# Substitutions in a minibinder against a UbiD family decarboxylase

The site on this UbiD family decarboxylase posed a mixed chemical problem: nonpolar side chains lay among glutamates and exposed backbone groups, and a binder had to cover the former while accommodating the latter. Every structure described here, and every gain, loss or unchanged result, is a computational estimate rather than a measurement.

Target sequence: MAGIGDYISKTDIQLIKNKISTLQELPLETFHKNIKAISYLTYLLEKVGIKPIIVGGHAVEIYTLGQYTTVDVDIVLSGRELAREIFEELSFAKGQGFRHWYHEELGLPIEIPDDILAGSMDRIIQVTIEEGFHVYVIGIEDLILDRARAAVYWNSSGDREWSLLLMNAQYEEIDFEYLENEAKKEPDDSVFKLIIDLRNETEKYLNG

Starting minibinder: DPYRKFKLMLVRLLNKANRRGLSFKETVRQVRKNHPGVPDDIFREEVFARLKFLGLSDEEIERILQ

Predicted structure:
């Protein structure tokens, strides 16, 4: 397999290294520092045909404008060998296994829970972080389903609350037909019933 | 939280404004008008948090809150 040098110029690598060095010196909150770093990482990963997708807690944070907070970064990506070279080039240290990376000076842990998105690639969004830099985020419906499953199957009141916050924050953008149909595919109707309950609750906030 | 409805509506409307290129200043003014019972310090704190999350500077946020 060709190395990253066949896809990425030394100039682009140095540009991103400089961006990360500057970022390390800025007095930014953890989320903003993390998301900028991920956008710089995304820039290089896309050069080798890899589109990293933010899932989990940081995706919730993005959609709710920080009403939910987390320190963990979860990214779905494929092409682990070229991704590994990019992580190492940018001074990320490998943790246990191939799924855990961290950047000591940034204080940035990255977890790669899967190389296949549990959701629709057609529904991911692109979020501009600064000029020329962006991240990709799991679609709102698939994220709500993820949180609703945790609320039901793990009996998590916290994940129920995050499902509600997500639905409220993005209400006008949600494809409810898709969301409800996907919820019906669960082994029983508990997730679907929760989605309906959350929709009713969210609509009361709009009207009341 | 007695200010839950205010916080939910602020996020929804700021997300809408961001997606559609609408004025954050006008959006915040509308939220203020529709939630007159929220104390000024709580209103300011929440607006600061949400707009900081969106990447605005302290100076830009102060201008919006004027």
């Amino acid at each position: 397999m060709a190395g990253i040098g066949d896809y990425i110029s030394k100039t682009d690598i140095q540009l991103i290294k400089n961006k990360i060095s500057t970022l390390q010196e800025l007095p930014l909150e953890t989320f903003h520092k993390n998301i900028k770093a991920i956008s710089y990482l995304t820039y290089l990963l896309e050069k080798v045909g890899i589109k990293p997708i933010i899932v989990g807690g940081h995706a919730v944070e993005i959609y709710t404008l920080g009403q939910y907070t987390t320190v963990d970064v979860d990214i779905v990506l494929s092409g682990r060998e070229l991704a590994r070279e990019i992580f190492e080039e940018l001074s990320f240290a490998k943790g246990q296994g191939f799924r855990h990376w961290y950047h000591e000076e940034l204080g940035l842990p990255i977890e790669i829970p899967d190389d296949i998105l549990a959701g629709s690639m057609d529904r991911i969004i692109q979020v501009t972080i600064e000029e020329g830099f962006h991240v990709y985020v799991i679609g709102i419906e698939d994220l709500i389903l993820d949180r609703a499953r945790a609320a039901v199957y793990w009996n998590s009141s916290g994940d129920r609350e995050w499902s509600l916050l997500l639905m409220n924050a993005q209400y006008e953008e949600i494809d409810f037909e898709y969301l409800e149909n996907e919820a019906k595919k669960e082994p029983d109707d508990s997730v679907f019933k929760l989605i309906i309950d959350l929709r009713n609750e969210t609509e009361k906030y709009l009207n009341g | 939280d007695p200010y839950r409805k205010f916080k939910l509506m602020l996020v929804r409307l700021l997300n809408k404004a961001n997606r559609r290129g609408l004025s954050f200043k006008e959006t915040v003014r509308q939220v203020r008008k529709n939630h007159p019972g929220v104390p000024d310090d709580i209103f300011r704190e929440e607006v600061f948090a949400r707009l900081k999350f969106l990447g605005l500077s302290d100076e830009e946020i102060e201008r919006i809150l004027q």

The 66-residue binder met the target through its first and third helices. Each step altered the parent sequence, meaning the best design up to that point.

## 1. N15S

When N15S was introduced, the predicted verdict for binding was essentially no change. In helix 1, binder Asn15 had hydrogen-bonded to the backbone of target Tyr63 and Ala169 and rested against Leu65. Serine only grazed these residues, suggesting that the hydrogen bonds brought little net benefit. The parent sequence was kept.

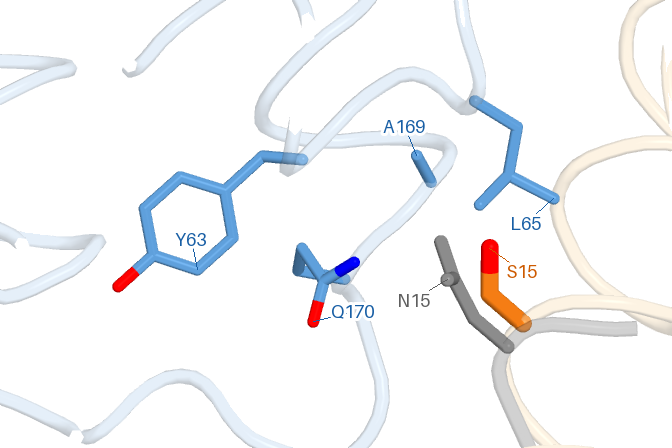
N15S near target Tyr63, Leu65, Ala169 and Gln170, with the old side chain gray, the new one orange and target residues blue. Only one of the repeated predictions is pictured each time, with dashes for its possible hydrogen bonds; the text counts only contacts that most of the models share.

## 2. R50K

Once lysine replaced arginine in R50K, the binder was predicted to hold the target more loosely. Binder Lys50, in helix 3, still lay against target Leu65 but lacked the hydrogen bond to its backbone. Positive charge alone apparently could not replace arginine's reach and hydrogen-bonding geometry, and Arg50 stayed.

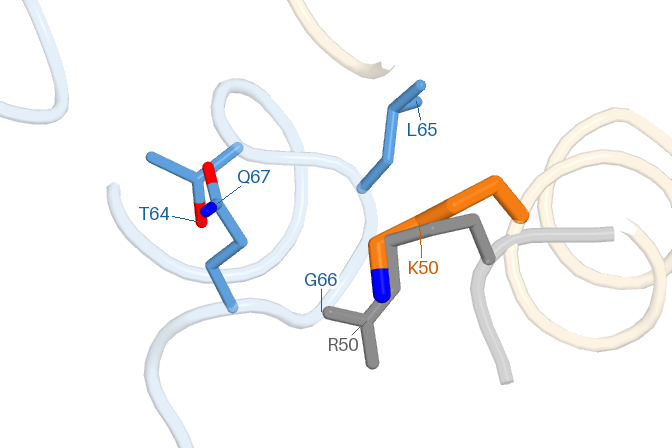
R50K beside target Thr64, Leu65, Gly66 and Gln67.

## 3. R4F and R50L

The R4F/R50L variant was predicted to bind far less strongly than the parent sequence. Binder Arg4, in helix 1, had formed a salt bridge with target Glu161 and a hydrogen bond to Tyr205; phenylalanine offered only packing against Tyr205. Binder Leu50 touched target Leu65 without bonding to its backbone. The lost polar interactions probably explained the decline, although each position's share was unresolved. Neither substitution was kept.

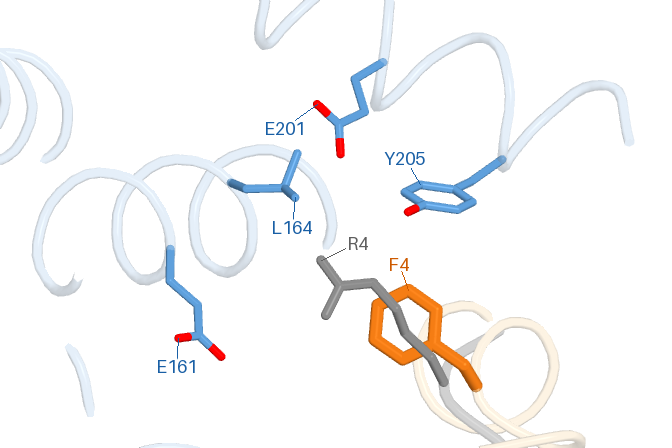
R4F near target Glu161, Leu164, Glu201 and Tyr205.

## 4. M9L

With the parent sequence as baseline, M9L left predicted affinity about level. Binder Met9, in helix 1, had only brushed target Tyr205 and Leu206, and leucine made no persistent contact, so little seemed to be at stake. Methionine was retained.

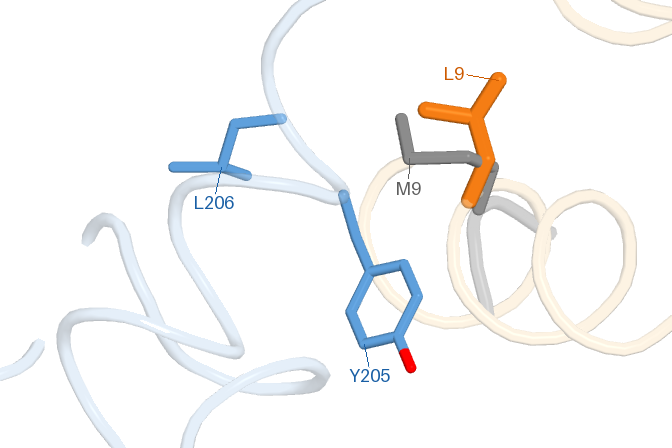
M9L near target Tyr205 and Leu206.

## 5. K52R

Introducing K52R brought no appreciable change in computed binding. Both lysine and arginine at this helix 3 position had only marginal contact with target His32, consistent with a peripheral role. The substitution was not carried forward.

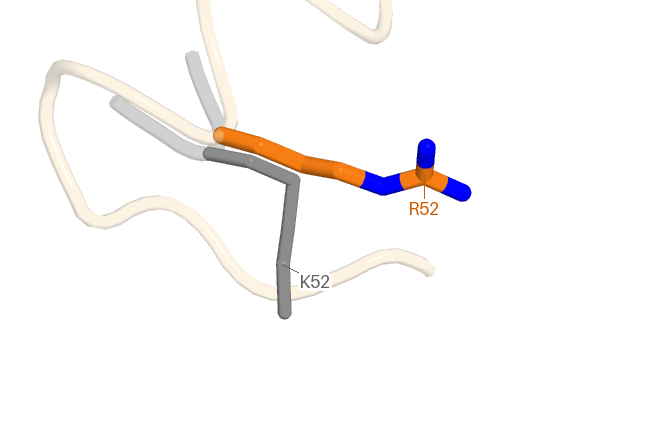
K52R, with no target residue close enough to be drawn.

## 6. K7L and R50K

With K7L and R50K in place, the binder was expected to bind more loosely. Position 7, in helix 1, scarcely reached target Gln67 as either lysine or leucine, while binder Lys50 again lacked the hydrogen bond to the target Leu65 backbone. Since R50K alone had also been unfavorable, it was the likelier cause. Both were discarded.

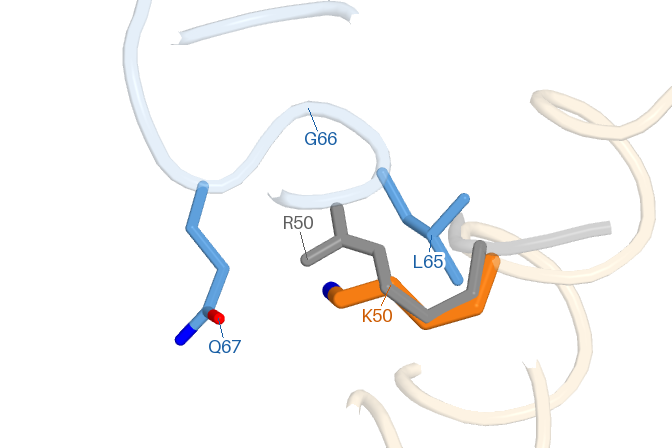
R50K beside target Leu65, Gly66 and Gln67.

## 7. K7Y

The K7Y variant was predicted to bind about as strongly as the parent sequence. Binder Tyr7 gained a backbone hydrogen bond with target Gln67, and binder Arg12 gained one to the target Thr202 backbone, while binder Arg50 lost its packing against target Leu65. These shifts gave no evident net advantage, and Lys7 remained.

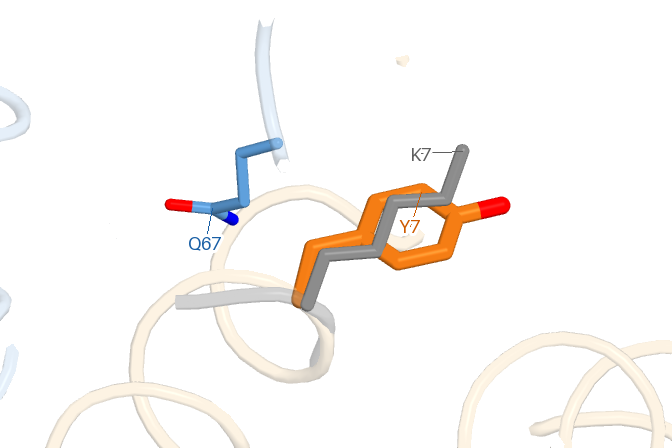
K7Y next to target Gln67.

## 8. N15F and F53Y

Relative to the parent sequence, N15F with F53Y lowered predicted affinity. Binder Phe15 gave up asparagine's hydrogen bonds and packed against target Ile62, Tyr63, Leu65 and Ile125. In helix 3, binder Tyr53 gained a hydrogen bond to target Glu61 but lost contact with Ile62. Farther away, binder Arg4 lost its bonds to target Glu161 and Tyr205. Added bulk may have shifted helix 1, but this step could not separate the substitutions, and neither was retained.

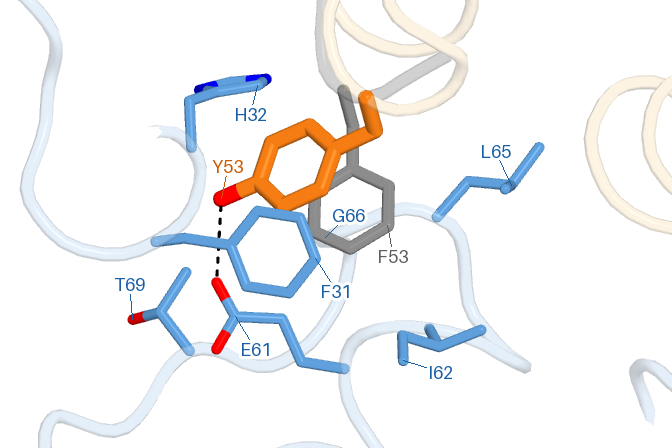
F53Y among target Phe31, His32, Glu61, Ile62, Leu65, Gly66 and Thr69.

## 9. L8R

When L8R was introduced, the computed verdict was impaired binding. Binder Leu8, in helix 1, had packed against target Asn168 and Tyr205. Arginine added contact with target Leu165, a salt bridge to Glu161 and a hydrogen bond to Tyr205, but binder Arg4 lost those same polar interactions. The new residue apparently displaced its neighbor while bringing charge into a partly nonpolar patch. Leu8 was kept.

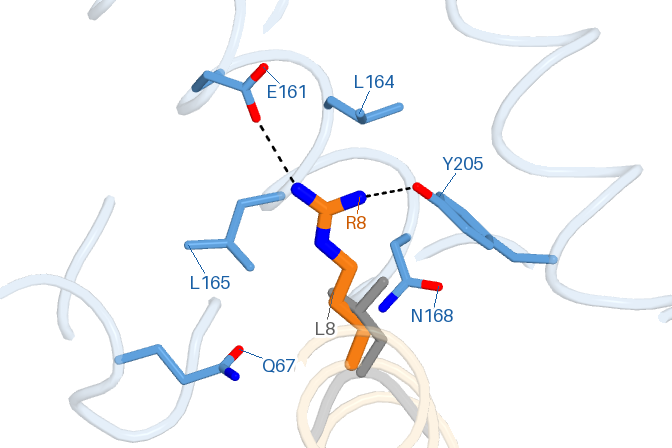
L8R among target Gln67, Glu161, Leu164, Leu165, Asn168 and Tyr205.

## 10. L14V

Once L14V was made, the binder was predicted to bind much as before. Binder Val14, in helix 1, packed against target Leu65, which leucine had only skimmed. The closer contact brought no evident benefit, and the parent sequence stood.

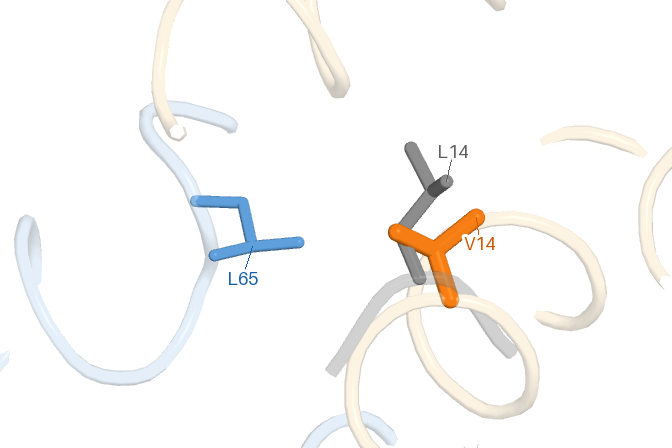
L14V beside target Leu65.

## 11. L8F and A49K

The L8F/A49K variant was predicted to bind more strongly than the parent sequence. Binder Phe8 kept leucine's contacts and extended them to target Leu164 and Leu165, without displacing binder Arg4. Position 49, in helix 3, had no lasting target contact as alanine or lysine, although neighboring Arg50 gained a hydrogen bond to the target Gly66 backbone. Fuller coverage of the nonpolar patch was a plausible explanation, but neither substitution was tested alone. Both entered the parent sequence.

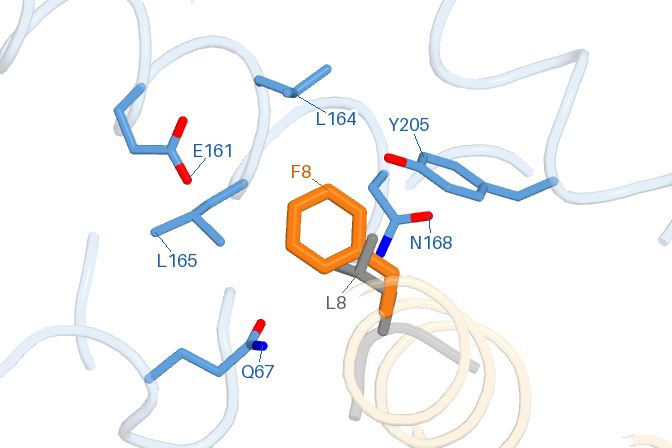
L8F among target Gln67, Glu161, Leu164, Leu165, Asn168 and Tyr205.

## 12. N15D and R19S

Against the updated parent sequence, N15D with R19S sharply lowered predicted affinity. The variant could not be placed reliably on the target, so its contacts were unknown. Binder Arg19, in helix 1, had formed a hydrogen bond with target Gln170 and a salt bridge with Glu173, a pairing serine could not reproduce. Aspartate at position 15 would also have brought negative charge toward target backbone carbonyls and Leu65. Either change could have been responsible, and both were dropped.

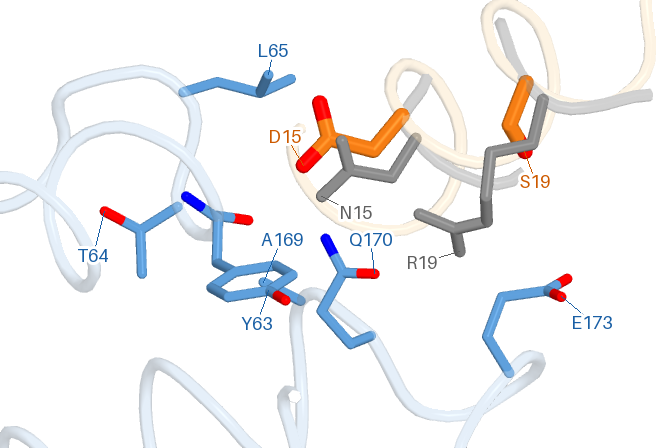
N15D and R19S laid onto the earlier design's pose, near target Tyr63, Thr64, Leu65, Ala169, Gln170 and Glu173.

## 13. N15V

Introducing N15V improved computed binding. Binder Val15 kept the packing against target Leu65 and gave up the hydrogen bonds to the Tyr63 and Ala169 backbone, as serine had. A compact nonpolar group may have suited this spot by avoiding the cost of burying an amide, whereas serine offered little packing and phenylalanine may have been too large. N15V was carried forward.

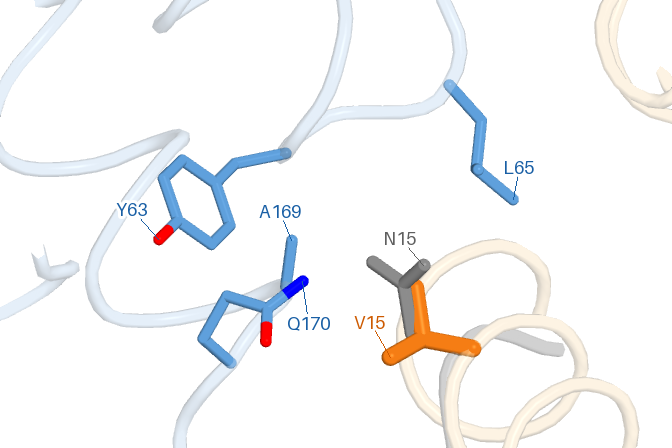
N15V near target Tyr63, Leu65, Ala169 and Gln170.

## 14. R20N

With R20N in place, the binder was expected to hold the target about as before. In this parent sequence, Arg20 of helix 1 only grazed target Glu172 and Glu173, and asparagine made no stable contact. The charge seemed dispensable, but without a gain the arginine stayed.

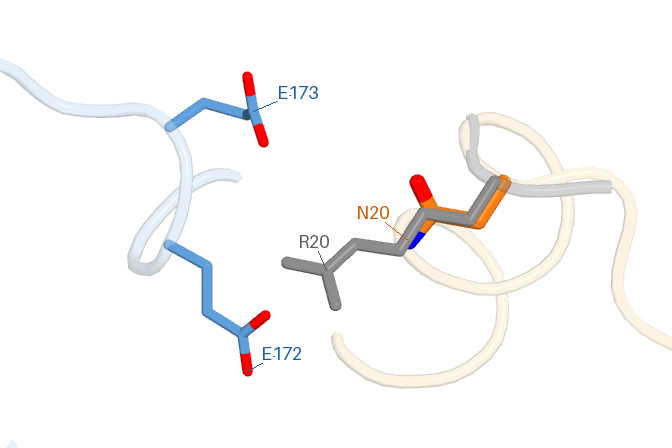
R20N near target Glu172 and Glu173.

## 15. F53Y

The F53Y variant was predicted to bind more strongly than the parent sequence. Binder Tyr53 preserved the ring's packing against target Phe31, Glu61, Leu65 and Gly66 and added a hydrogen bond to Glu61. That bond plausibly outweighed the loss of Ile62 packing and of a backbone hydrogen bond with His32. The result pointed to Phe15 as the liability in step 8, although the backgrounds differed. F53Y was retained.

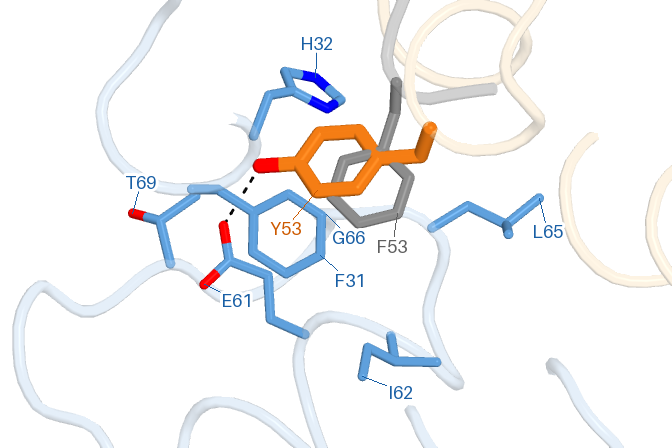
F53Y among target Phe31, His32, Glu61, Ile62, Leu65, Gly66 and Thr69.

## The resulting design

The best design carried L8F, N15V, A49K and F53Y. Its predicted binding was far better than that of the starting minibinder, and its interface was modelled with confidence.

Final sequence: DPYRKFKFMLVRLLVKANRRGLSFKETVRQVRKNHPGVPDDIFREEVFKRLKYLGLSDEEIERILQ

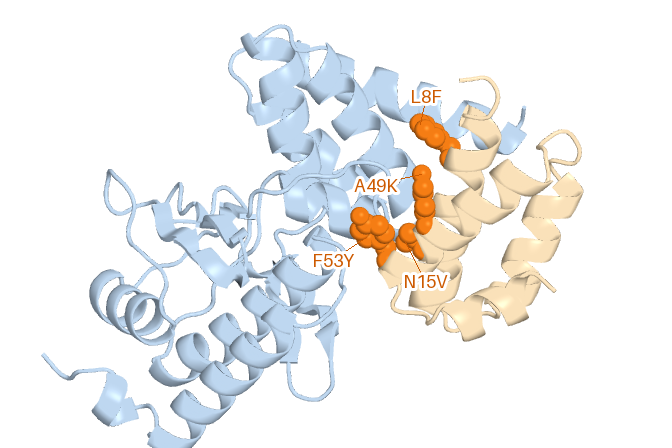
The final complex, with the target pale blue, the binder pale orange and side chains that differ from the start shown as orange spheres.

## What the predictions favored

The predictions favored nonpolar coverage of two target patches. Around target Leu65, they preferred a compact valine at binder position 15 and a tyrosine at 53 that could also bond to target Glu61. Binder Val11 and Leu54 completed this patch but were never varied. Over target Leu164, Leu165 and Tyr205, they favored phenylalanine at position 8, tested only alongside Lys49.

Arginines supplied the polar anchors. Binder Arg50, bonded to the target Leu65 and Gly66 backbone, had the most direct support. Binder Arg4 and Arg19, paired with target Glu161 and Glu173, were replaced only in double substitutions, and binder Arg12, bonded to target Asn168, went untested. Positions 7, 9, 14, 20 and 52 appeared tolerant of the changes tried.

The predictions disfavored lysine at position 50, a competing arginine at 8 and, less certainly, the removal of Arg4 or Arg19 and bulky or acidic side chains at 15.